# An antibody Fv against a bacterial DUF6504 protein

The starting design is an antibody Fv that sits across the strands of a bacterial DUF6504 domain-containing protein.

Target: MYQDMDEPVEVVALFEKHKMKPVRFRWNGRIYKISEVTGDWLTDIGNYKIHHYAVVDSSSNFFQLTYDERQTIWIISKIWVE

Starting design: VH: EVQLQQSGPELVQPGASVKISCKTSGYDINDYSMHWVKQSHGKSLEWIGGIYPESGKSSYKQSFKDKATLTVDKSSSTAYMELNSLTSEDSAVYYCATSRFGYWGQGTLVTVSA VL: DILLTQSPAILSVSPGERVSFSCRASQSVDQALHWFQQRINGSPRLLIEYASKLASGIPSRFSGSGSGTDFTLTINSVESEDIADYYCQQAAIHQPTFGSGTKLEIK

All structures and binding changes here come from computer prediction, with nothing measured at the bench. Binder residues are marked HC (heavy chain) or LC (light chain), and unmarked residues belong to the target. Numbering runs sequentially along each chain.

HC Ser33 and HC Ser99 hydrogen-bond to Glu36, while HC Arg100 forms a salt bridge with Asp40 and HC Glu54 with Lys33. HC Tyr52 rests on Val56 and Phe62. LC Tyr50 lies along Gly39, Asp40 and Trp41, and the third LC binding loop reaches Tyr2, Gln64 and Trp80.

## Trial 1

Q: HC Ser55 hydrogen-bonds to Ser60, HC Tyr32 grazes Glu36, and LC Ala91 has no stable contact. What follows from changing HC tyrosine 32 to histidine, HC serine 55 to alanine and LC alanine 91 to isoleucine?

A: Computed binding goes up, making this the current lead. HC Ala55 touches target Ser59 and forms a backbone hydrogen bond with Ser58, while HC Pro53 gains one to Ser35. HC His32 still grazes Glu36, and LC Ile91 brushes Trp41. The second HC loop may sit better, but no substitution can take sole credit.

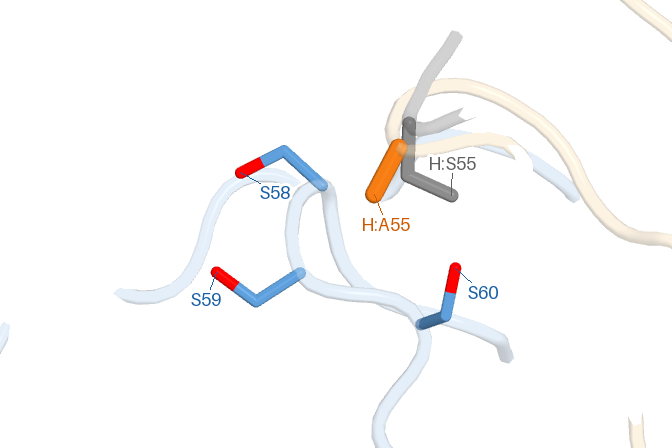
HC serine 55 (gray) to alanine (orange), with target Ser58, Ser59 and Ser60 in blue. Here and below, any dashes link polar atoms that lie close in one sampled model; only those that persist from model to model count as bonds in the text.

## Trial 2

Q: LC Tyr50 lies against Asp40 and Trp41 and hydrogen-bonds to the Asp40 backbone. What does LC tyrosine 50 to histidine do?

A: The variant is predicted to bind worse and is set aside. Histidine keeps those contacts and adds Gly39, but HC Pro53 loses its bond to Ser35. The smaller ring may shift how the Fv sits.

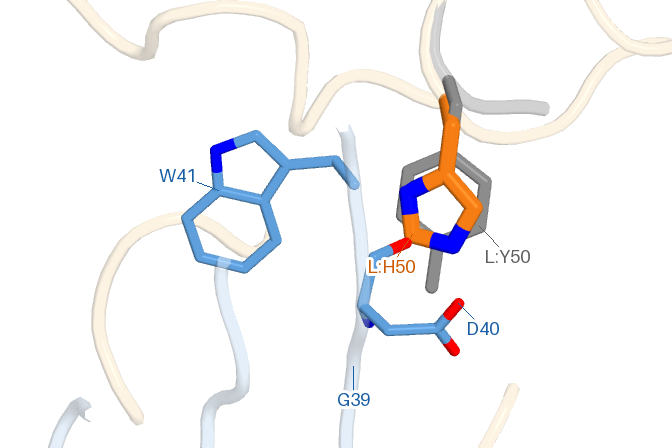
LC tyrosine 50 to histidine, beside Gly39, Asp40 and Trp41.

## Trial 3

Q: HC Ala55 meets target Ser58 and Ser59, and LC Tyr50 meets Asp40 and Trp41. How about HC alanine 55 to tyrosine with LC tyrosine 50 to valine?

A: Computed binding drops sharply, so the lead stays. The Fv cannot be placed reliably. Crowding in the HC loop and loss of the LC ring are both plausible causes.

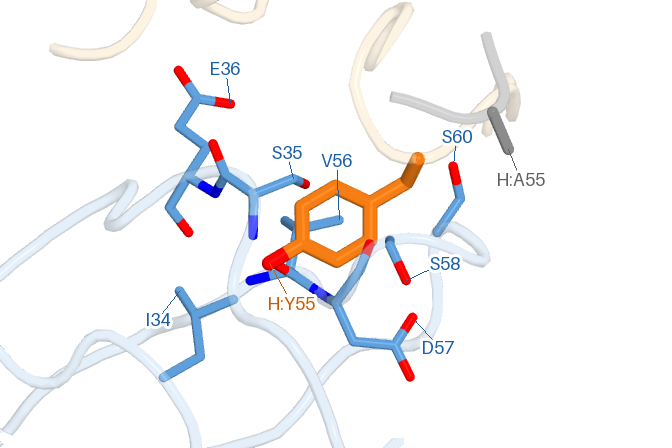
HC alanine 55 to tyrosine, overlaid on the earlier pose near Ser35, Val56 and Ser58.

## Trial 4

Q: HC Tyr52 covers Val56 and Phe62, while HC Arg100 holds Asp40 and the Val37 backbone. What happens with HC tyrosine 52 to tryptophan and HC arginine 100 to leucine?

A: This pair is predicted to bind far worse and is dropped. No trustworthy arrangement emerges. Leucine cannot form a salt bridge and tryptophan may be too bulky, so either could be responsible.

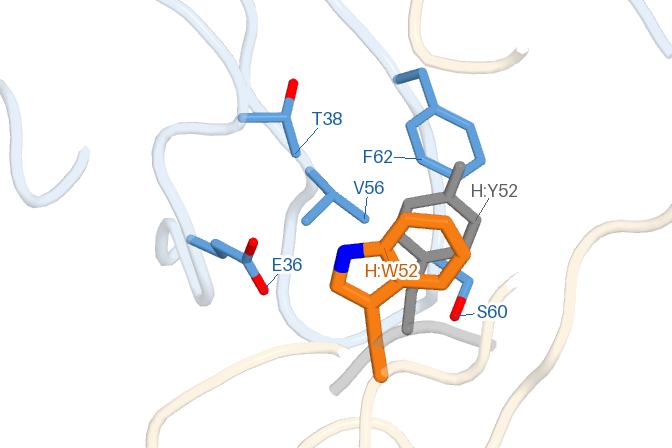
HC tyrosine 52 to tryptophan, near Glu36, Val56 and Phe62.

## Trial 5

Q: HC Ser59 skims Phe62, and LC Gln95 leans on Trp80. What comes of HC serine 59 to alanine with LC glutamine 95 to glutamate?

A: Computed binding goes down, and neither is kept. HC Ala59 settles against Phe62, but LC Glu95 makes no lasting contact. A negative charge may be unwelcome beside this aromatic patch.

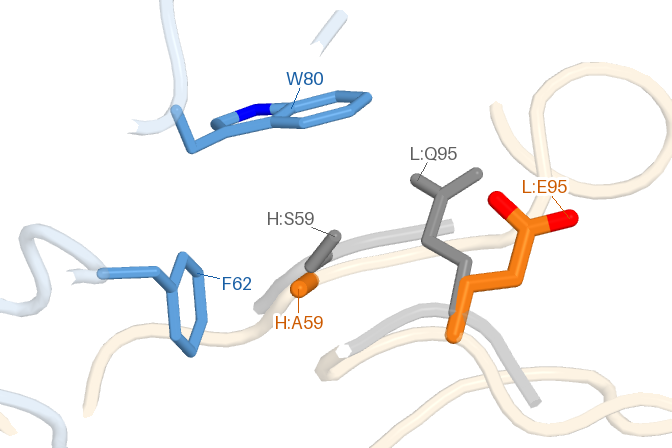
HC serine 59 to alanine and LC glutamine 95 to glutamate, with Phe62 and Trp80.

## Trial 6

Q: The HC Tyr52 ring spans Val56 and Phe62. How does HC tyrosine 52 to leucine fare alone?

A: It is predicted to bind worse, so tyrosine remains. Leucine touches Glu36 and Val56 but misses Phe62, and neighbouring loop contacts are lost. This position seems to need the ring's shape as well as its hydrophobicity.

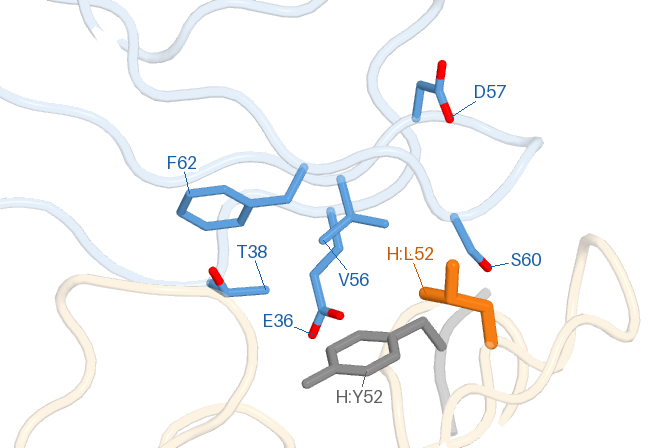
HC tyrosine 52 to leucine, among Glu36, Val56 and Phe62.

## Trial 7

Q: LC Ile93 touches Tyr2, and LC Gln95 touches Trp80. What about LC isoleucine 93 to methionine with LC glutamine 95 to proline?

A: The design is predicted to bind better and becomes the current lead. LC Met93 reaches Lys78 as well as Tyr2. LC Pro95 only brushes Trp80, but LC His94 gains backbone hydrogen bonds to Tyr2 and Trp80, and LC Ala92 meets Trp41. Methionine's reach, proline's stiffness or both may improve the loop's fit.

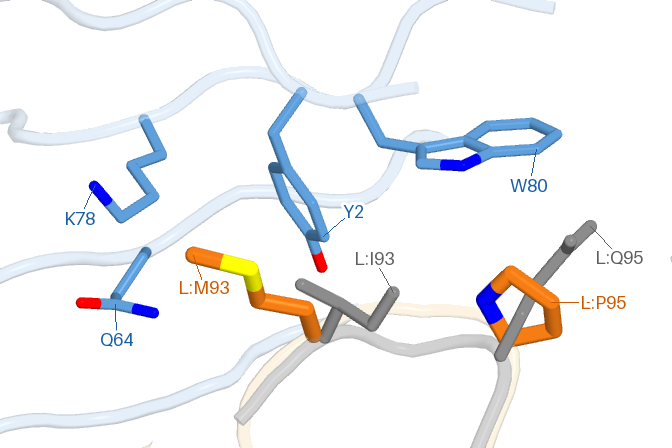
LC isoleucine 93 to methionine and LC glutamine 95 to proline, with Tyr2, Lys78 and Trp80.

## Trial 8

Q: HC Lys57 rests against Ser60. What is the effect of HC lysine 57 to serine?

A: Computed binding is about the same, and the lead keeps lysine. Serine hydrogen-bonds to Ser60, apparently an even trade for the packing.

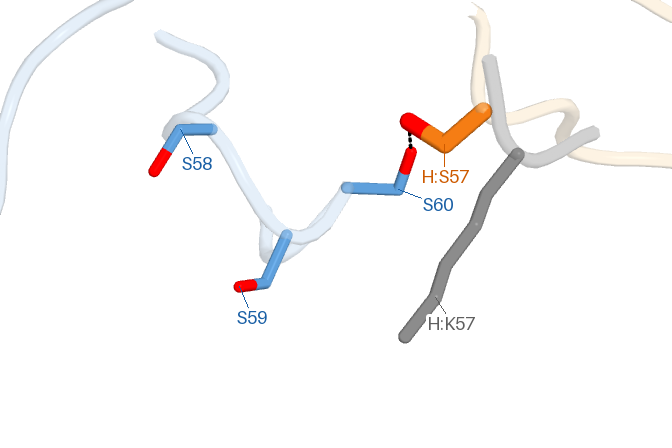
HC lysine 57 to serine, beside target Ser58, Ser59 and Ser60.

## Trial 9

Q: HC Ser33 bonds to Glu36 through both backbone and side chain, while HC Gly56 has no regular partner. What follows from HC serine 33 to glycine with HC glycine 56 to serine?

A: Computed binding goes up, and both join the current lead. HC Gly33 keeps the backbone bond, and HC His32 now hydrogen-bonds to Glu36. HC Ser56 bonds to the Ser58 backbone through its own backbone and its hydroxyl. That anchoring may explain the gain, though the two effects are not separated.

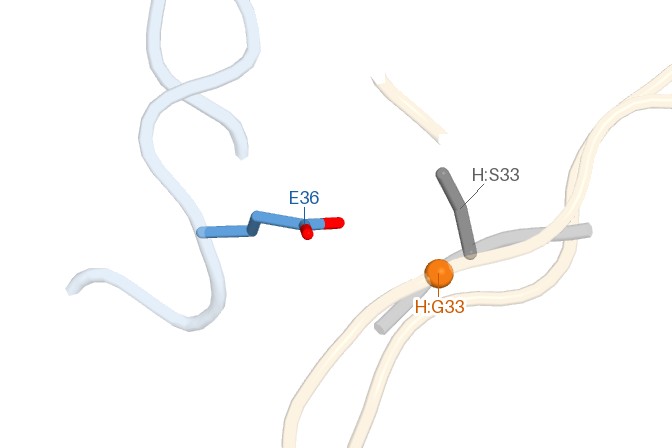
HC serine 33 to glycine, next to Glu36.

## Trial 10

Q: LC Tyr50 still lies on Asp40 and Trp41, bonded to the Asp40 backbone. What does LC tyrosine 50 to phenylalanine do?

A: Computed binding falls steeply, so tyrosine stays. Phenylalanine covers Gly39, Asp40 and Trp41 but lacks the hydrogen bond. The hydroxyl therefore looks important, consistent with the milder loss for histidine, which retains that bond.

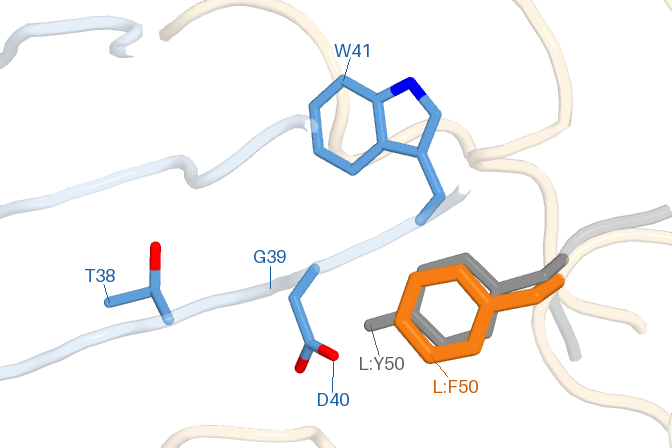
LC tyrosine 50 to phenylalanine, along Gly39, Asp40 and Trp41.

## Trial 11

Q: HC Ser59 now sits against Phe62, and HC Ser99 hydrogen-bonds to Glu36. How do HC serine 59 to threonine and HC serine 99 to arginine fare?

A: The variant is predicted to bind far worse and is discarded. HC Thr59 keeps Phe62, and HC Arg99 forms a salt bridge with Glu36. However, HC Ser56 loses its bonds to Ser58, and HC Arg100 ends up near the similarly charged Lys19. Accommodating the long side chain may cost more than its salt bridge returns.

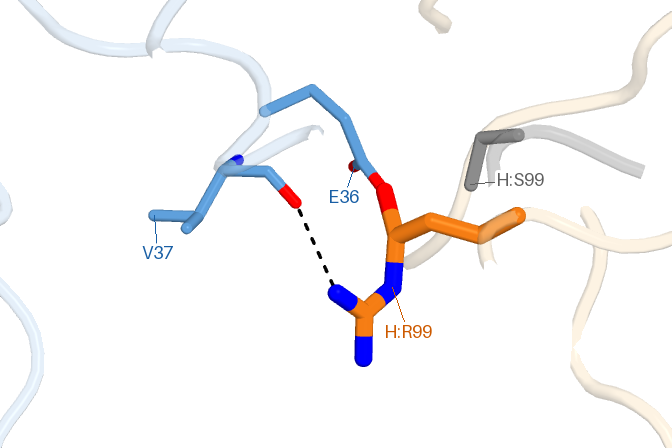
HC serine 99 to arginine, with Glu36 and Val37.

## Trial 12

Q: HC Tyr52 covers Val56 and Phe62, and HC Ser56 bonds to Ser58. What happens with HC tyrosine 52 to aspartate and HC serine 56 to arginine?

A: Computed binding goes far down, leaving the lead unchanged. The modelled complex is too uncertain to read contacts from. A charge facing the hydrophobic patch is one likely problem.

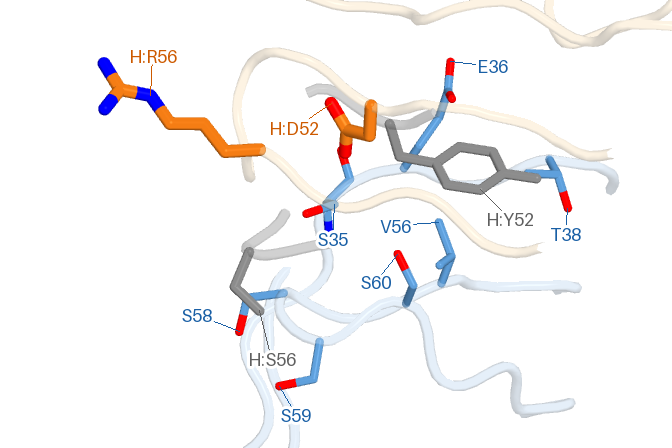
HC tyrosine 52 to aspartate and HC serine 56 to arginine, overlaid on the earlier pose near Val56, Ser58 and Ser60.

## Trial 13

Q: HC Ser56 bonds to Ser58, while HC Arg100 engages Val37, Thr38 and Asp40. What about HC serine 56 to glycine with HC arginine 100 to methionine?

A: The design is predicted to bind much worse, and neither is carried forward. HC Gly56 loses hold of the target. HC Met100 lies on Thr38 and Gly39 without the salt bridge or the Val37 hydrogen bond. Either loss of polar contacts could account for the drop.

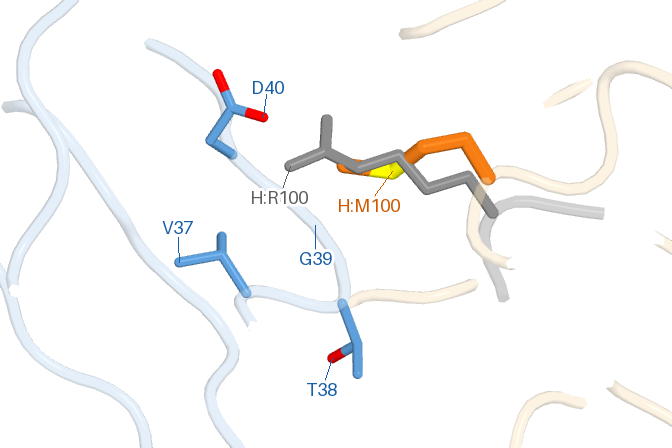
HC arginine 100 to methionine, beside Val37, Thr38, Gly39 and Asp40.

## Trial 14

Q: HC Ser59 touches Phe62, and HC Arg100 engages Val37, Thr38 and Asp40. What comes of HC serine 59 to phenylalanine with HC arginine 100 to lysine?

A: Computed binding drops heavily, and the lead stands. HC Phe59 spreads over Val56, Ser60, Phe62 and Trp80, but nearby loop contacts disappear. HC Lys100 retains only the salt bridge. The ring may displace its loop, or charge alone may be unable to replace arginine.

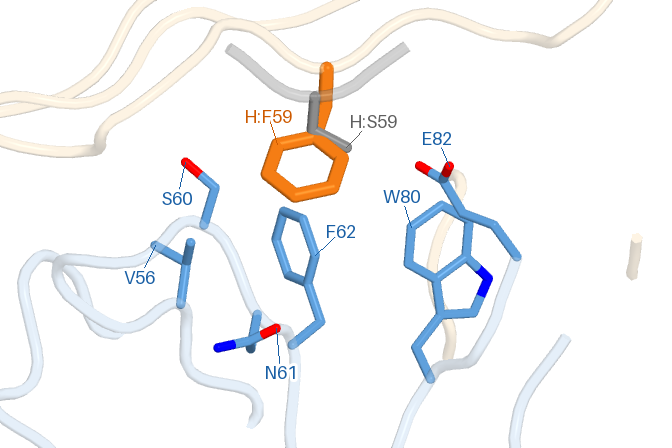
HC serine 59 to phenylalanine, among Val56, Ser60, Phe62 and Trp80.

## Trial 15

Q: HC Gly102, in the third HC loop, has no consistent target contact. What does HC glycine 102 to tyrosine do?

A: This design is predicted to bind better and becomes the current lead. Tyrosine has no consistent contact either, and HC His32 loses its bond to Glu36, so the contacts do not explain the gain. Replacing a flexible glycine might steady the loop.

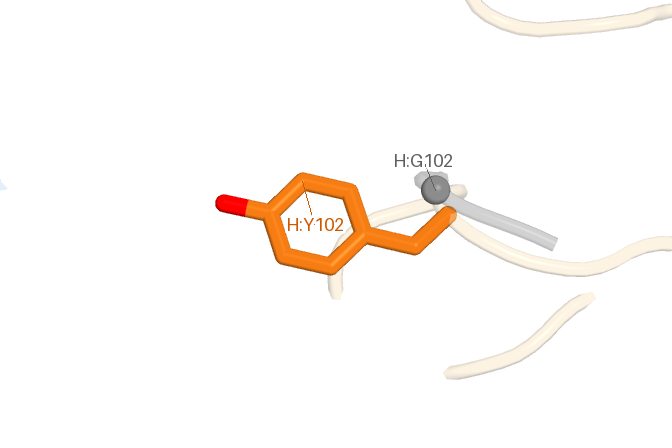
HC glycine 102 to tyrosine, with no target residue close enough to draw.

## Trial 16

Q: HC Tyr52 meets Val56 and Phe62, HC Ser56 bonds to Ser58, and HC Ser99 bonds to Glu36. What follows from HC tyrosine 52 to arginine, HC serine 56 to asparagine and HC serine 99 to arginine?

A: Computed binding goes down sharply, and none is kept. No dependable placement is found. Disturbing three anchoring positions together probably spoils the fit.

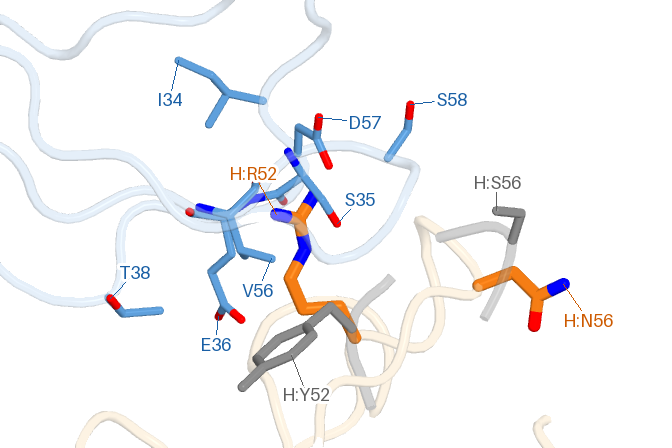
HC tyrosine 52 to arginine and HC serine 56 to asparagine, overlaid on the earlier pose near Glu36, Val56 and Ser58.

## Trial 17

Q: HC Tyr52 rests on Val56 and Phe62, while LC Ala92 touches Trp41 and bonds to Gln64 through its backbone. How about HC tyrosine 52 to lysine with LC alanine 92 to aspartate?

A: The pair is predicted to bind far worse and is rejected. LC Asp92 adds a hydrogen bond to Gln64 and a salt bridge with Lys78. HC Lys52 leaves the hydrophobic patch for Ser35, and HC Gly33 and HC Pro53 lose their backbone bonds. Those losses probably outweigh anything aspartate offers.

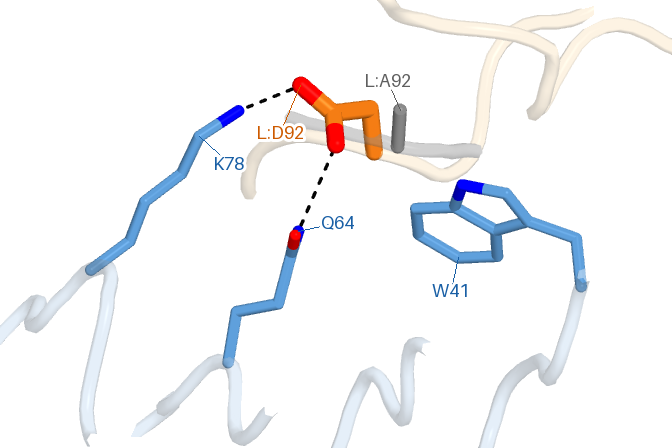
LC alanine 92 to aspartate, with Trp41, Gln64 and Lys78.

## Trial 18

Q: HC Ala55 sits against Ser58. What is the effect of HC alanine 55 to valine?

A: Computed binding falls a long way, so alanine stays. Valine still touches Ser58, but the backbone bonds from HC Ser56 to Ser58 and from HC Lys57 to Ser60 are lost. The branched side chain probably pushes the facing loops apart.

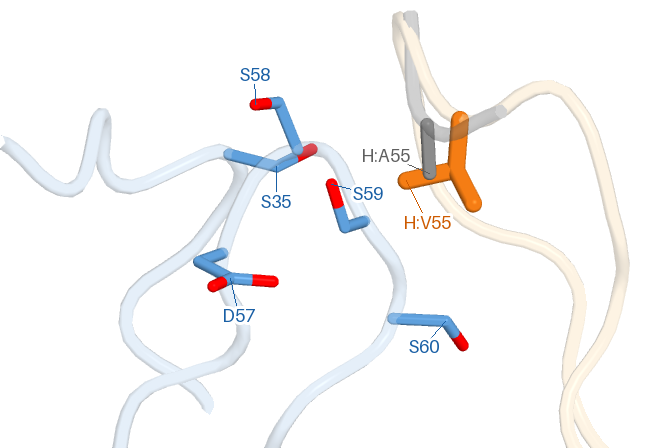
HC alanine 55 to valine, near Ser35, Ser58 and Ser60.

## The final design and what the target wants

The best design is the lead from trial 15, which carries the substitutions of trials 1, 7, 9 and 15. It is predicted to bind far better than the start, with a confidently modelled interface.

Final design: VH: EVQLQQSGPELVQPGASVKISCKTSGYDINDHGMHWVKQSHGKSLEWIGGIYPEASKSSYKQSFKDKATLTVDKSSSTAYMELNSLTSEDSAVYYCATSRFYYWGQGTLVTVSA VL: DILLTQSPAILSVSPGERVSFSCRASQSVDQALHWFQQRINGSPRLLIEYASKLASGIPSRFSGSGSGTDFTLTINSVESEDIADYYCQQIAMHPPTFGSGTKLEIK

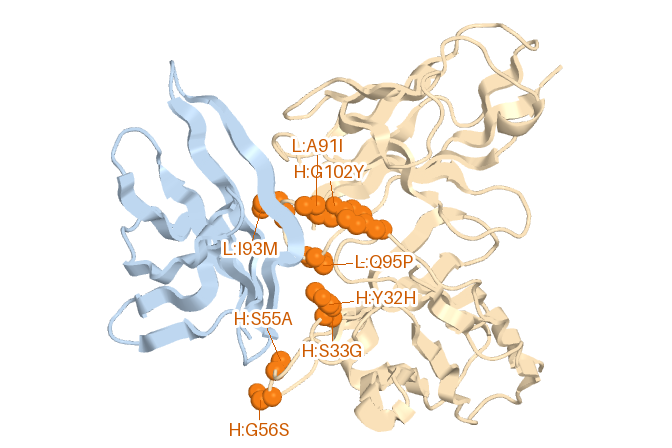
The final complex, with the target pale blue, the binder pale orange and side chains that differ from the start as orange spheres.

Along the strand from Glu36 to Trp41, the predictions favor precise polar partners. HC Ser99 and the HC Gly33 backbone meet Glu36, HC Arg100 holds Asp40 and the Val37 backbone, and LC Tyr50 supplies a ring for Trp41 and a hydroxyl for the Asp40 backbone.

On the hydrophobic surface, they favor HC Tyr52 over Val56 and Phe62, and LC Met93 and LC His94 around Tyr2 and Trp80, with LC Pro95 alongside. Facing the Ser58 loop, they favor small residues, HC Ala55 and HC Ser56, that let the backbones meet. Away from direct contact, tyrosine is preferred to glycine at HC position 102.

The clearest things to avoid are removing the LC Tyr50 hydroxyl, adding bulk at HC position 55 and replacing HC Tyr52. Replacing HC Arg100 or putting arginine at HC position 99 also looks costly, though both appear only alongside other substitutions. A new salt bridge does not raise predicted binding here when existing backbone hydrogen bonds are lost along with it.